Student: The target is the DUF503 domain-containing protein from Planctomycetota.
Target sequence: MIALGVSIGVHPWFANVAARPRWASMVIGVLQVELGIDGARSLKDKRRVVSSLKDRLHRHHQVSVAEVGSQDDCQVAIIGIVLASSDVSHCQSVLDRILVRIRDLRGCALNDQTTEILTGR
Starting binder, our first parent sequence: SLEEVEEEALEQAEELGPGDVEIVKHVISIVREGEMPPEDARQIFQEVIDALQRMAAWRERRRRRS

Modelled complex:
């Protein structure tokens, strides 16, 4: 019998310990990247690259991904990425891994990025 | 109420663009999953909108250099 320590989070004496609400420790990571897509010759080509990136990021991370700028340029994509985490250190780690994954993409180049981690405080 | 806070954030994001609206929608789901009180949610959404506005300025600076 080993139900203690399982992530069910409901044990009588556990419930009586003053735990902080989950939202009090929540942080939001926001990342935007500019990608150069030199091989794209149409907005359809760009949409294919952007969709592939979104699919790859969603498979590996619990993030939301959206195109946020340069919609009229088929060779530049500005991608916004947002995630939630329980602490700044984990949030930064995920953002760093996302950036590595983006740098390793074929068919596009990471031109620049901007990152913020928001704590509500 | 939380719904009022969320609607205000969506309205501000609409001024930035449809991609920013999608980002705010994801933050809405995060806030609801965490069951955040409206007062604390307002602070989070204000920080998110402030960040998106700074990032919109960053995007504009990148465009002008091209």
């Amino acid at each position: 019998m080993i139900a203690l320590g399982v992530s069910i989070g409901v044990h009588p004496w556990f419930a009586n310990v003053a735990a902080r609400p989950r939202w009090a420790s929540m942080v939001i990571g926001v990342l935007q990247v500019e990608l150069g897509i030199d091989g794209a010759r149409s907005l359809k080509d760009k949409r294919r690259v952007v969709s592939s990136l979104k699919d790859r990021l969603h498979r590996h991370h619990q993030v939301s991904v959206a195109e946020v700028g340069s919609q009229d340029d088929c060779q530049v994509a500005i991608i916004g990425i947002v995630l939630a985490s329980s602490d700044v250190s984990h949030c930064q780690s995920v953002l760093d891994r996302i950036l590595v994954r983006i740098r390793d993409l074929r068919g596009c180049a990471l031109n620049d990025q901007t990152t913020e981690i928001l704590t509500g405080r | 109420s939380l719904e009022e806070v969320e609607e205000e954030a969506l309205e501000q994001a609409e001024e930035l663009g449809p991609g920013d609206v999608e980002i705010v929608k994801h933050v809405i789901s995060i806030v609801r999953e965490g069951e955040m009180p409206p007062e604390d949610a307002r602070q989070i959404f204000q920080e998110v909108i402030d960040a998106l506005q700074r990032m919109a300025a960053w995007r504009e600076r990148r465009r002008r250099r091209s």
Every structure and binding result we discuss is calculated, and none has been measured. Predict the outcome of V27E plus D40S, in helices 2 and 3, on complex formation with the target.

Tutor: Complex formation is predicted to be strongly disfavoured, so the parent sequence stays. Binder V27 only grazes target V82. E27 packs on V82 and hydrogen-bonds to S64, yet that doesn't rescue the design. S40 still packs on target W23, as D40 did. One plausible reason is that a charged side chain sits poorly against greasy V82, though the trial doesn't separate the two replacements.

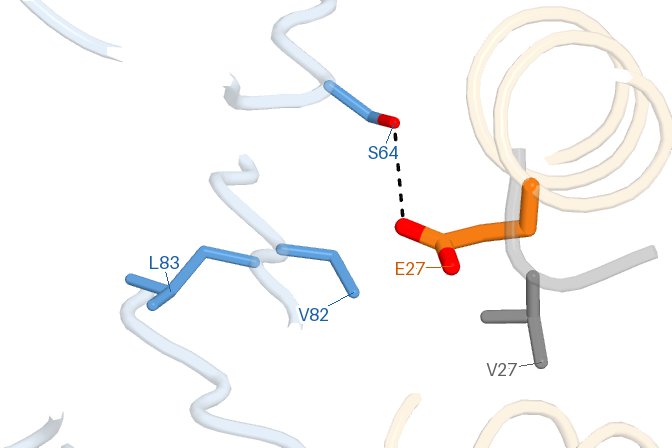
V27E in close-up with target residues S64, V82 and L83; the old side chain is gray, the new one orange and the target blue. Throughout, dashed lines are the polar contacts of just the one model drawn; the text goes by what most predictions agree on, which may be fewer bonds.

Student: Relative to the parent sequence, would M55S with W58I, both in helix 3, be expected to raise or lower binding?

Tutor: The prediction is that they lower it, and by a lot; the parent is kept. Binder M55 packs on target V30, Q32, T114, T115 and E116, while S55 keeps only a hydrogen bond to Q32. W58 packs on Q32, V33, D112, Q113 and T114 and hydrogen-bonds to D112; I58 holds no steady contact. The likely reason is size and polarity: serine is too short to cover that surface, and isoleucine cannot hydrogen-bond to D112 through its side chain.

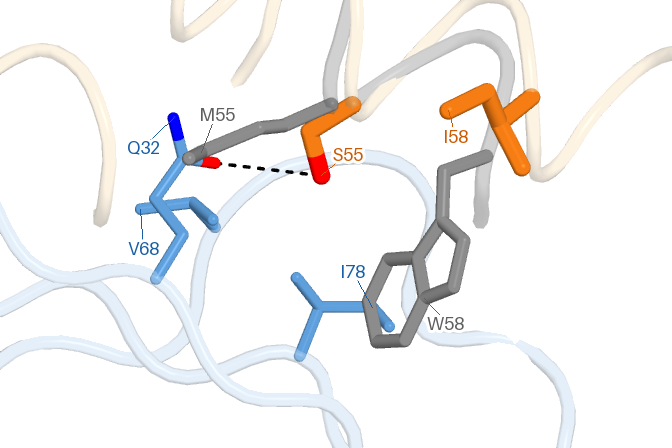
M55S and W58I near target residues Q32, V68 and I78, with the old binder laid onto the new pose.

Student: I would be grateful to learn whether the E35F and R59G variant is expected to keep, gain or lose binding. E35 is in the loop before helix 3, and R59 is in helix 3.

Tutor: It is expected to lose binding, heavily, so neither replacement is carried forward. Position 35 brushes target W23 before and after. R59 does far more: it hydrogen-bonds to Q32 and to the backbone of V68, and packs on V68 and I78. G59 merely grazes I78. Glycine has no side chain to make those bonds, which probably accounts for much of the loss.

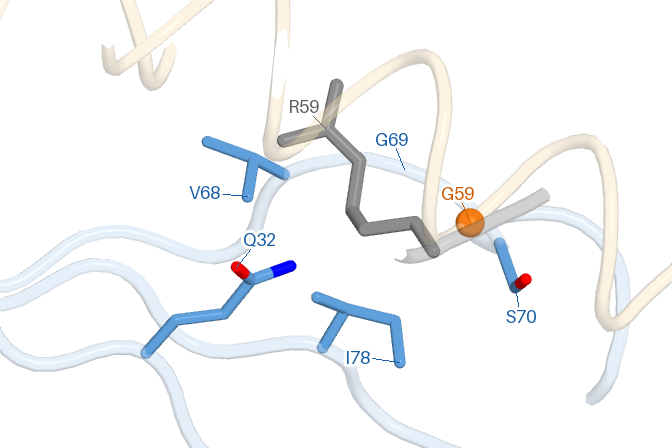
R59G in close-up with target residues Q32, V68, G69, S70 and I78.

Student: Explain how G19I, at the start of helix 2, together with M55Y is predicted to change binding to the target.

Tutor: It is predicted to erode binding severely, and the parent sequence stands. G19 lightly touches target A66, E67 and V68; I19 packs on V68 and G80. Y55 keeps V30 and T114 but gives up Q32, T115 and E116. The whole binder also shifts. Perhaps the added bulk forces that movement, but either replacement could be responsible.

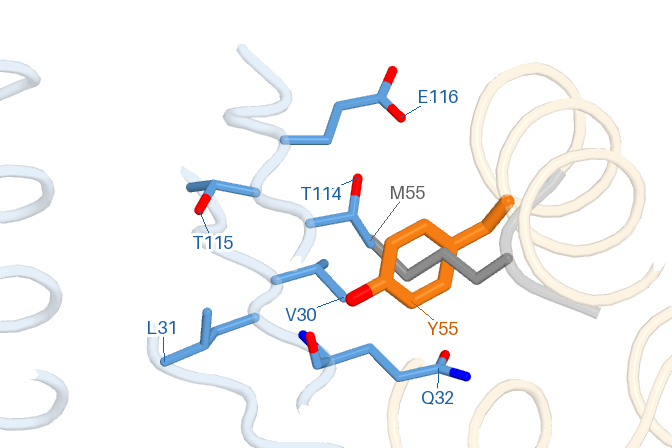
M55Y in close-up with target residues V30, L31, Q32, T114, T115 and E116.

Student: If the binder carried G34L, at the end of helix 2, and M55V, would its predicted binding get stronger?

Tutor: No, it is predicted to weaken greatly instead, and the parent is unchanged. G34 only skims target W23 and M26, whereas M55 has the broad contacts we just saw. With both replaced, the model settles on no reliable placement for the binder, so there are no new contacts to read. Valine is shorter than methionine and may cover less of the target, but that is a guess, and G34L may matter as much.

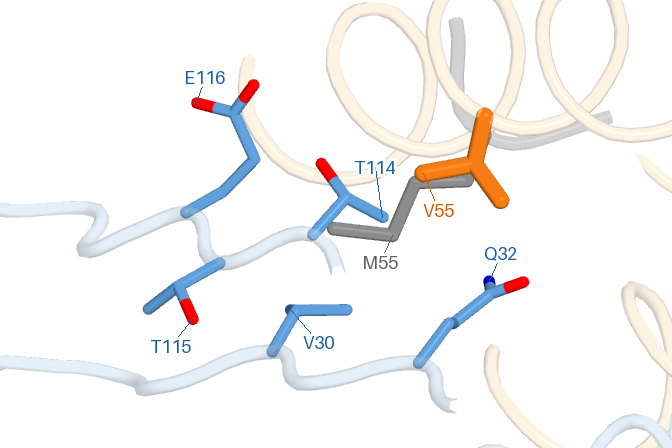
M55V in close-up with target residues V30, Q32, T114, T115 and E116.

Student: I was wondering whether D20E, in helix 2, plus D40Y is predicted to make this a weaker binder of the target.

Tutor: Yes, a much weaker binder by prediction, so the parent remains. The local contacts suggest otherwise. E20 packs on target V68, which D20 barely reached, and Y40 keeps W23 while adding G120 and a hydrogen bond to the backbone of T119. Elsewhere H26 loses V82, I30 loses M26 and A51 loses L118. Those losses may outweigh the gains, but the contacts don't settle it.

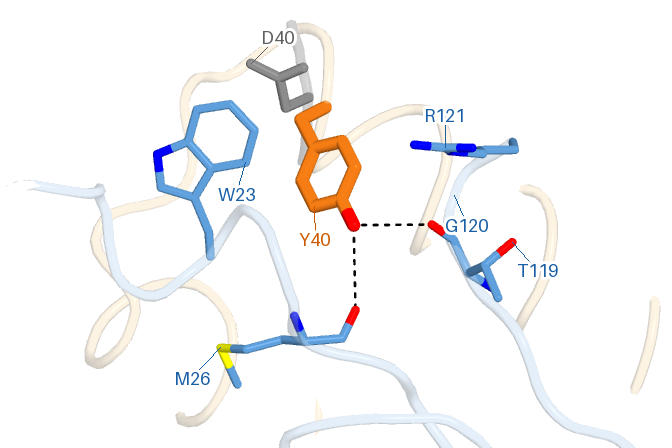
D40Y in close-up with target residues W23, M26, T119, G120 and R121.

Student: Predict the outcome of E22G, in helix 2, and E47W, in helix 3, on complex formation.

Tutor: Complex formation is predicted to be strongly disfavoured, and both replacements are dropped. E22 packs on target A66; G22 only brushes S64. E47 packs on L118 and G120 and hydrogen-bonds to the backbone of T119, G120 and R121. W47 packs across all four residues but makes none of those hydrogen bonds. Its larger surface apparently doesn't make up for them, although E22G may share the blame.

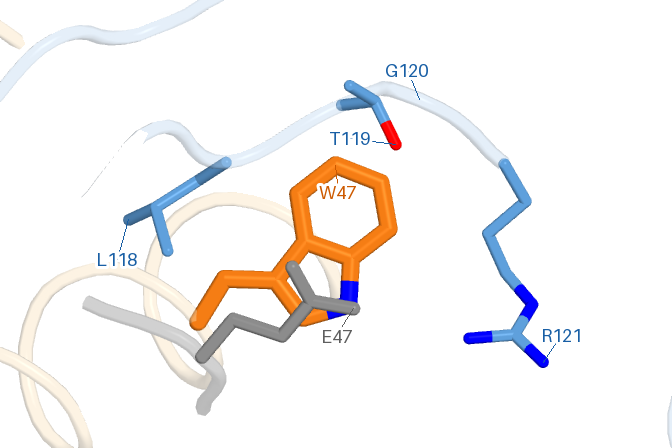
E47W in close-up with target residues L118, T119, G120 and R121.

Student: Relative to the parent sequence, would V27D with A51L, in helix 3, be expected to raise or lower binding?

Tutor: The pair is predicted to lower it, by a wide margin; the parent holds. D27 still only grazes target V82, and now I28. L51 keeps A51's contacts with E116 and L118 and adds V30. Meanwhile V48 loses L118, and E47 loses its hydrogen bond to the backbone of T119. Aspartate's charge is a poor match for I28 and V82, which may be part of the cost, but A51L isn't cleared.

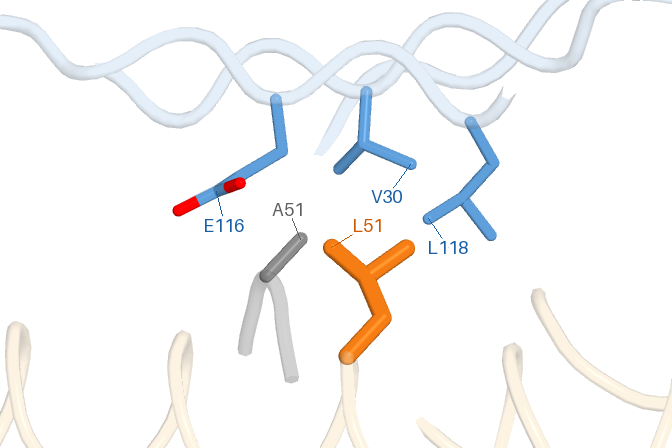
A51L in close-up with target residues V30, E116 and L118.

Student: Is the variant with I30A, in helix 2, and Q43R, in helix 3, expected to keep, gain or lose binding?

Tutor: It is expected to gain binding, plainly, so it becomes the new parent sequence. I30 packs on target M26, I28 and A84, while A30 keeps only M26. V27 and I44 now pack on I28, and H26 on V63. Q43 packs on G120; R43 hydrogen-bonds to that residue's backbone. The smaller alanine may let its neighbours settle closer, but the pair was tried together, so neither earns the credit alone.

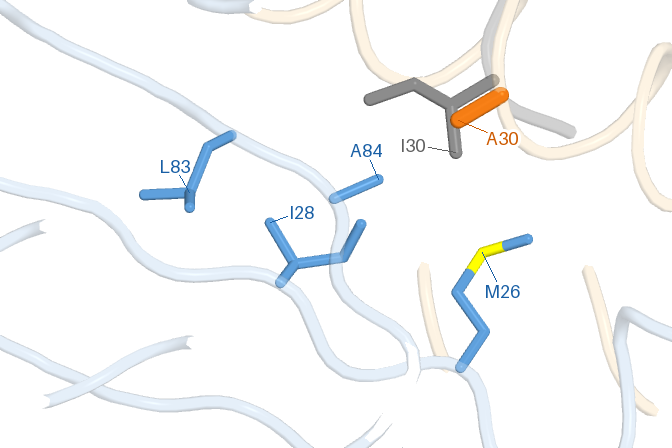
I30A in close-up with target residues M26, I28, L83 and A84.

Student: Starting from that new parent, explain how D20Y plus W58Y is predicted to change binding.

Tutor: It is predicted to leave binding about as it is, so the parent isn't replaced. Y20 packs on target V68, which D20 barely touched. Y58 gives up Q32, V33, Q113 and T114 but still packs on D112 and hydrogen-bonds to it. Keeping an aromatic, polar side chain at D112 may be why the design holds up, perhaps helped by Y20.

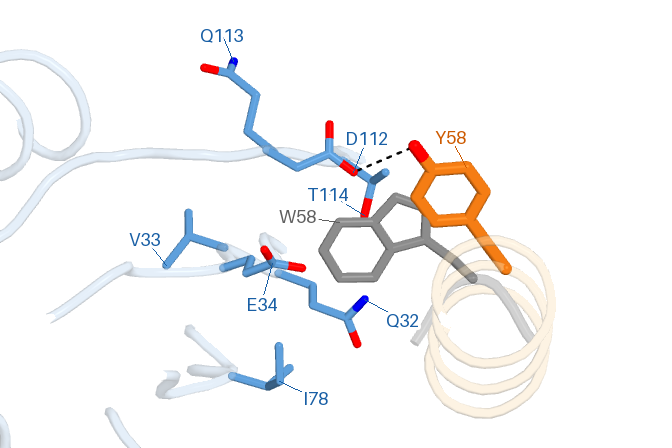
W58Y in close-up with target residues Q32, V33, E34, I78, D112, Q113 and T114.

Student: If the binder carried G19Y and D40L, would its predicted binding get stronger?

Tutor: No, it is expected to weaken sharply, and the parent stays. Y19 looks busy: it packs on target A66, V68 and G80 and hydrogen-bonds to the backbone of I81. L40 leaves W23 for G120, and M55 loses T114. Tyrosine's bulk may disturb the fit where glycine sat, but the contacts don't really explain so large a drop.

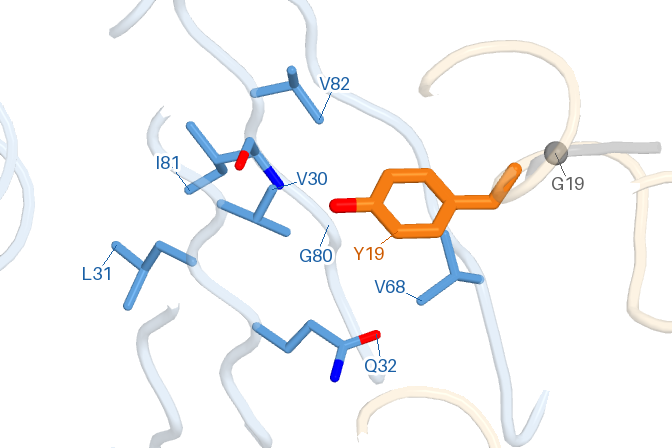
G19Y near target residues V30, L31, Q32, V68, G80, I81 and V82, with the old binder laid onto the new pose.

Student: Is I44L, in helix 3, with S66R, at the tail end of the chain, predicted to make this a weaker binder?

Tutor: Not weaker; plainly stronger, by prediction, and both replacements join the parent sequence. I44 packs on target I28, L118 and T119; L44 keeps I28 and takes up G120. S66 has no steady contact, whereas R66 forms a salt bridge with E34, packs on E34 and V76, and hydrogen-bonds to S70. Opposite charges make R66 the likelier contributor, though the trial doesn't isolate it.

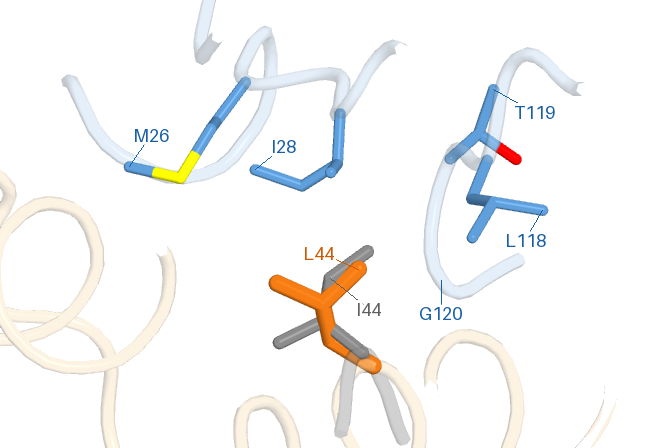
I44L in close-up with target residues M26, I28, L118, T119 and G120.

Student: From this updated parent, predict the outcome of M36L, in the loop before helix 3, and D40E on complex formation.

Tutor: They are predicted to leave complex formation essentially unaffected, so the parent is retained. M36 packs on target W23 and M26, and L36 keeps only M26. D40 packs on W23, while E40 has no steady contact. L44 gains M26 and V48 gains I28, but H26 loses S64 and L83. Gains and losses may roughly cancel.

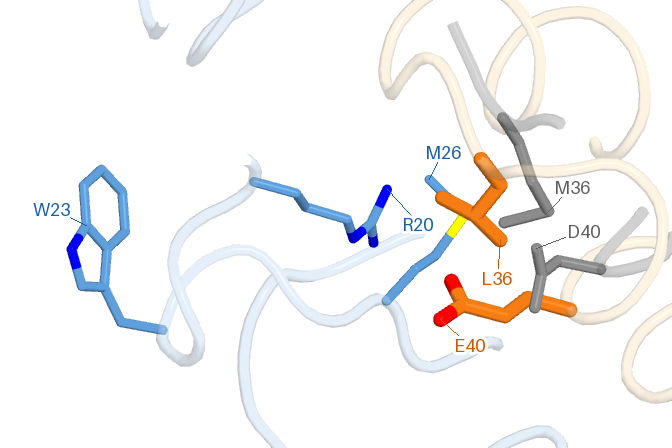
M36L and D40E in close-up with target residues R20, W23 and M26.

Student: Would L44I, which restores the original residue, plus W58R be expected to raise or lower binding?

Tutor: Neither; binding is predicted to stay about the same, and the parent keeps L44 and W58. I44 returns to target I28, L118 and T119. R58 loses most of W58's packing but forms a salt bridge with D112 and still packs on T114. That attraction between opposite charges may offset the lost aromatic surface.

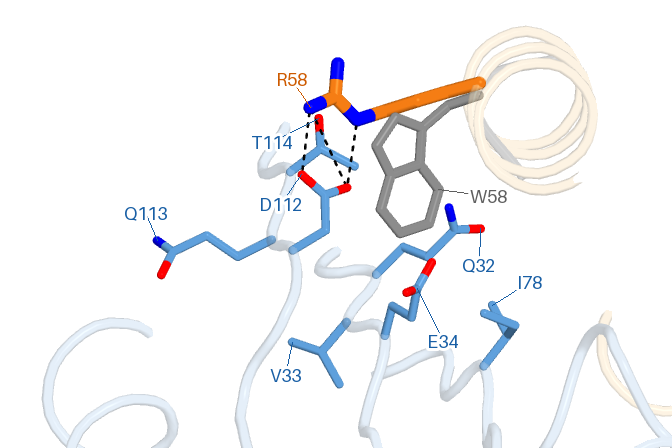
W58R in close-up with target residues Q32, V33, E34, I78, D112, Q113 and T114.

Student: And is the variant with R43T and R59D expected to keep, gain or lose binding?

Tutor: It is expected to lose binding, and badly, so neither is adopted. T43 packs on target G120, which R43 barely touches in this parent. D59 packs on G69 and S70 and hydrogen-bonds to S70, including its backbone, but R59's contacts with Q32, V68 and I78 are gone. The short, negative aspartate probably can't stand in for the long, positive arginine, though R43T may add to the loss.

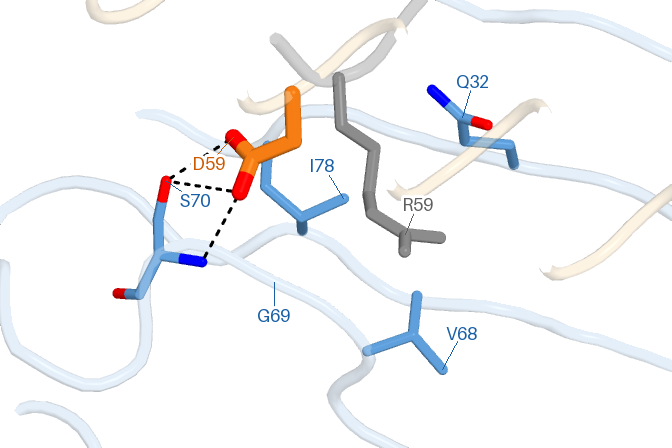
R59D in close-up with target residues Q32, V68, G69, S70 and I78.

Student: How, is D40S with R59K predicted to change binding?

Tutor: By prediction it leaves binding about as is, and the parent is kept. S40 still packs on target W23. K59 loses the hydrogen bond to Q32 but keeps the one to the backbone of V68 and the packing on V68 and I78. Lysine's similar length and charge plausibly explain why it can replace arginine here.

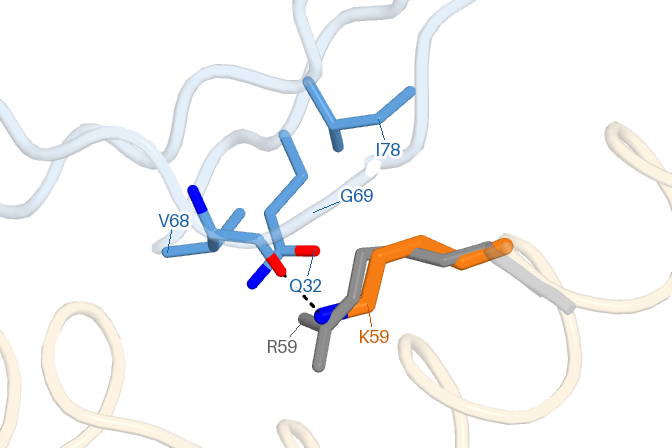
R59K in close-up with target residues Q32, V68, G69 and I78.

Student: Which design is the overall best, then?

Tutor: The parent carrying I30A, Q43R, I44L and S66R, which is predicted to bind far better than the starting binder.
Final binder: SLEEVEEEALEQAEELGPGDVEIVKHVISAVREGEMPPEDARRLFQEVIDALQRMAAWRERRRRRR

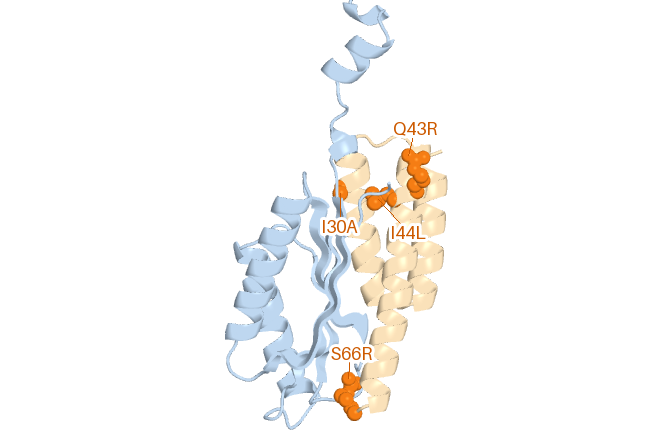
The whole final complex, with the target pale blue, the binder pale orange and the side chains that differ from the start shown as orange spheres.

Student: What does this target want from a binder?

Tutor: The predictions favor a helix 3 that keeps three positions well filled. Position 59 needs a long, positive side chain reaching V68: arginine and lysine hold up, while the variants with glycine or aspartate fall far. Position 58 should engage D112, as tryptophan, tyrosine and arginine do and isoleucine does not. Position 55 is best left as methionine, since serine, tyrosine and valine all appear in designs predicted to be much weaker, each beside another replacement. E47, with its hydrogen bonds to the 119–121 backbone, also looks worth keeping, on the evidence of one paired trial.

In helix 2, keep position 27 uncharged and greasy near I28 and V82, and keep glycine at 19; the evidence again comes from pairs. Alanine at 30 and arginine at 43 are favored together. At the tail, a positive residue at 66 suits E34, while position 44 accepts leucine or isoleucine. Position 40 seems forgiving: serine and glutamate each appear in a design predicted to hold steady, so contact with W23 may be dispensable. Above all, avoid judging a replacement by its new contacts alone, because several that gained them still came with large predicted losses.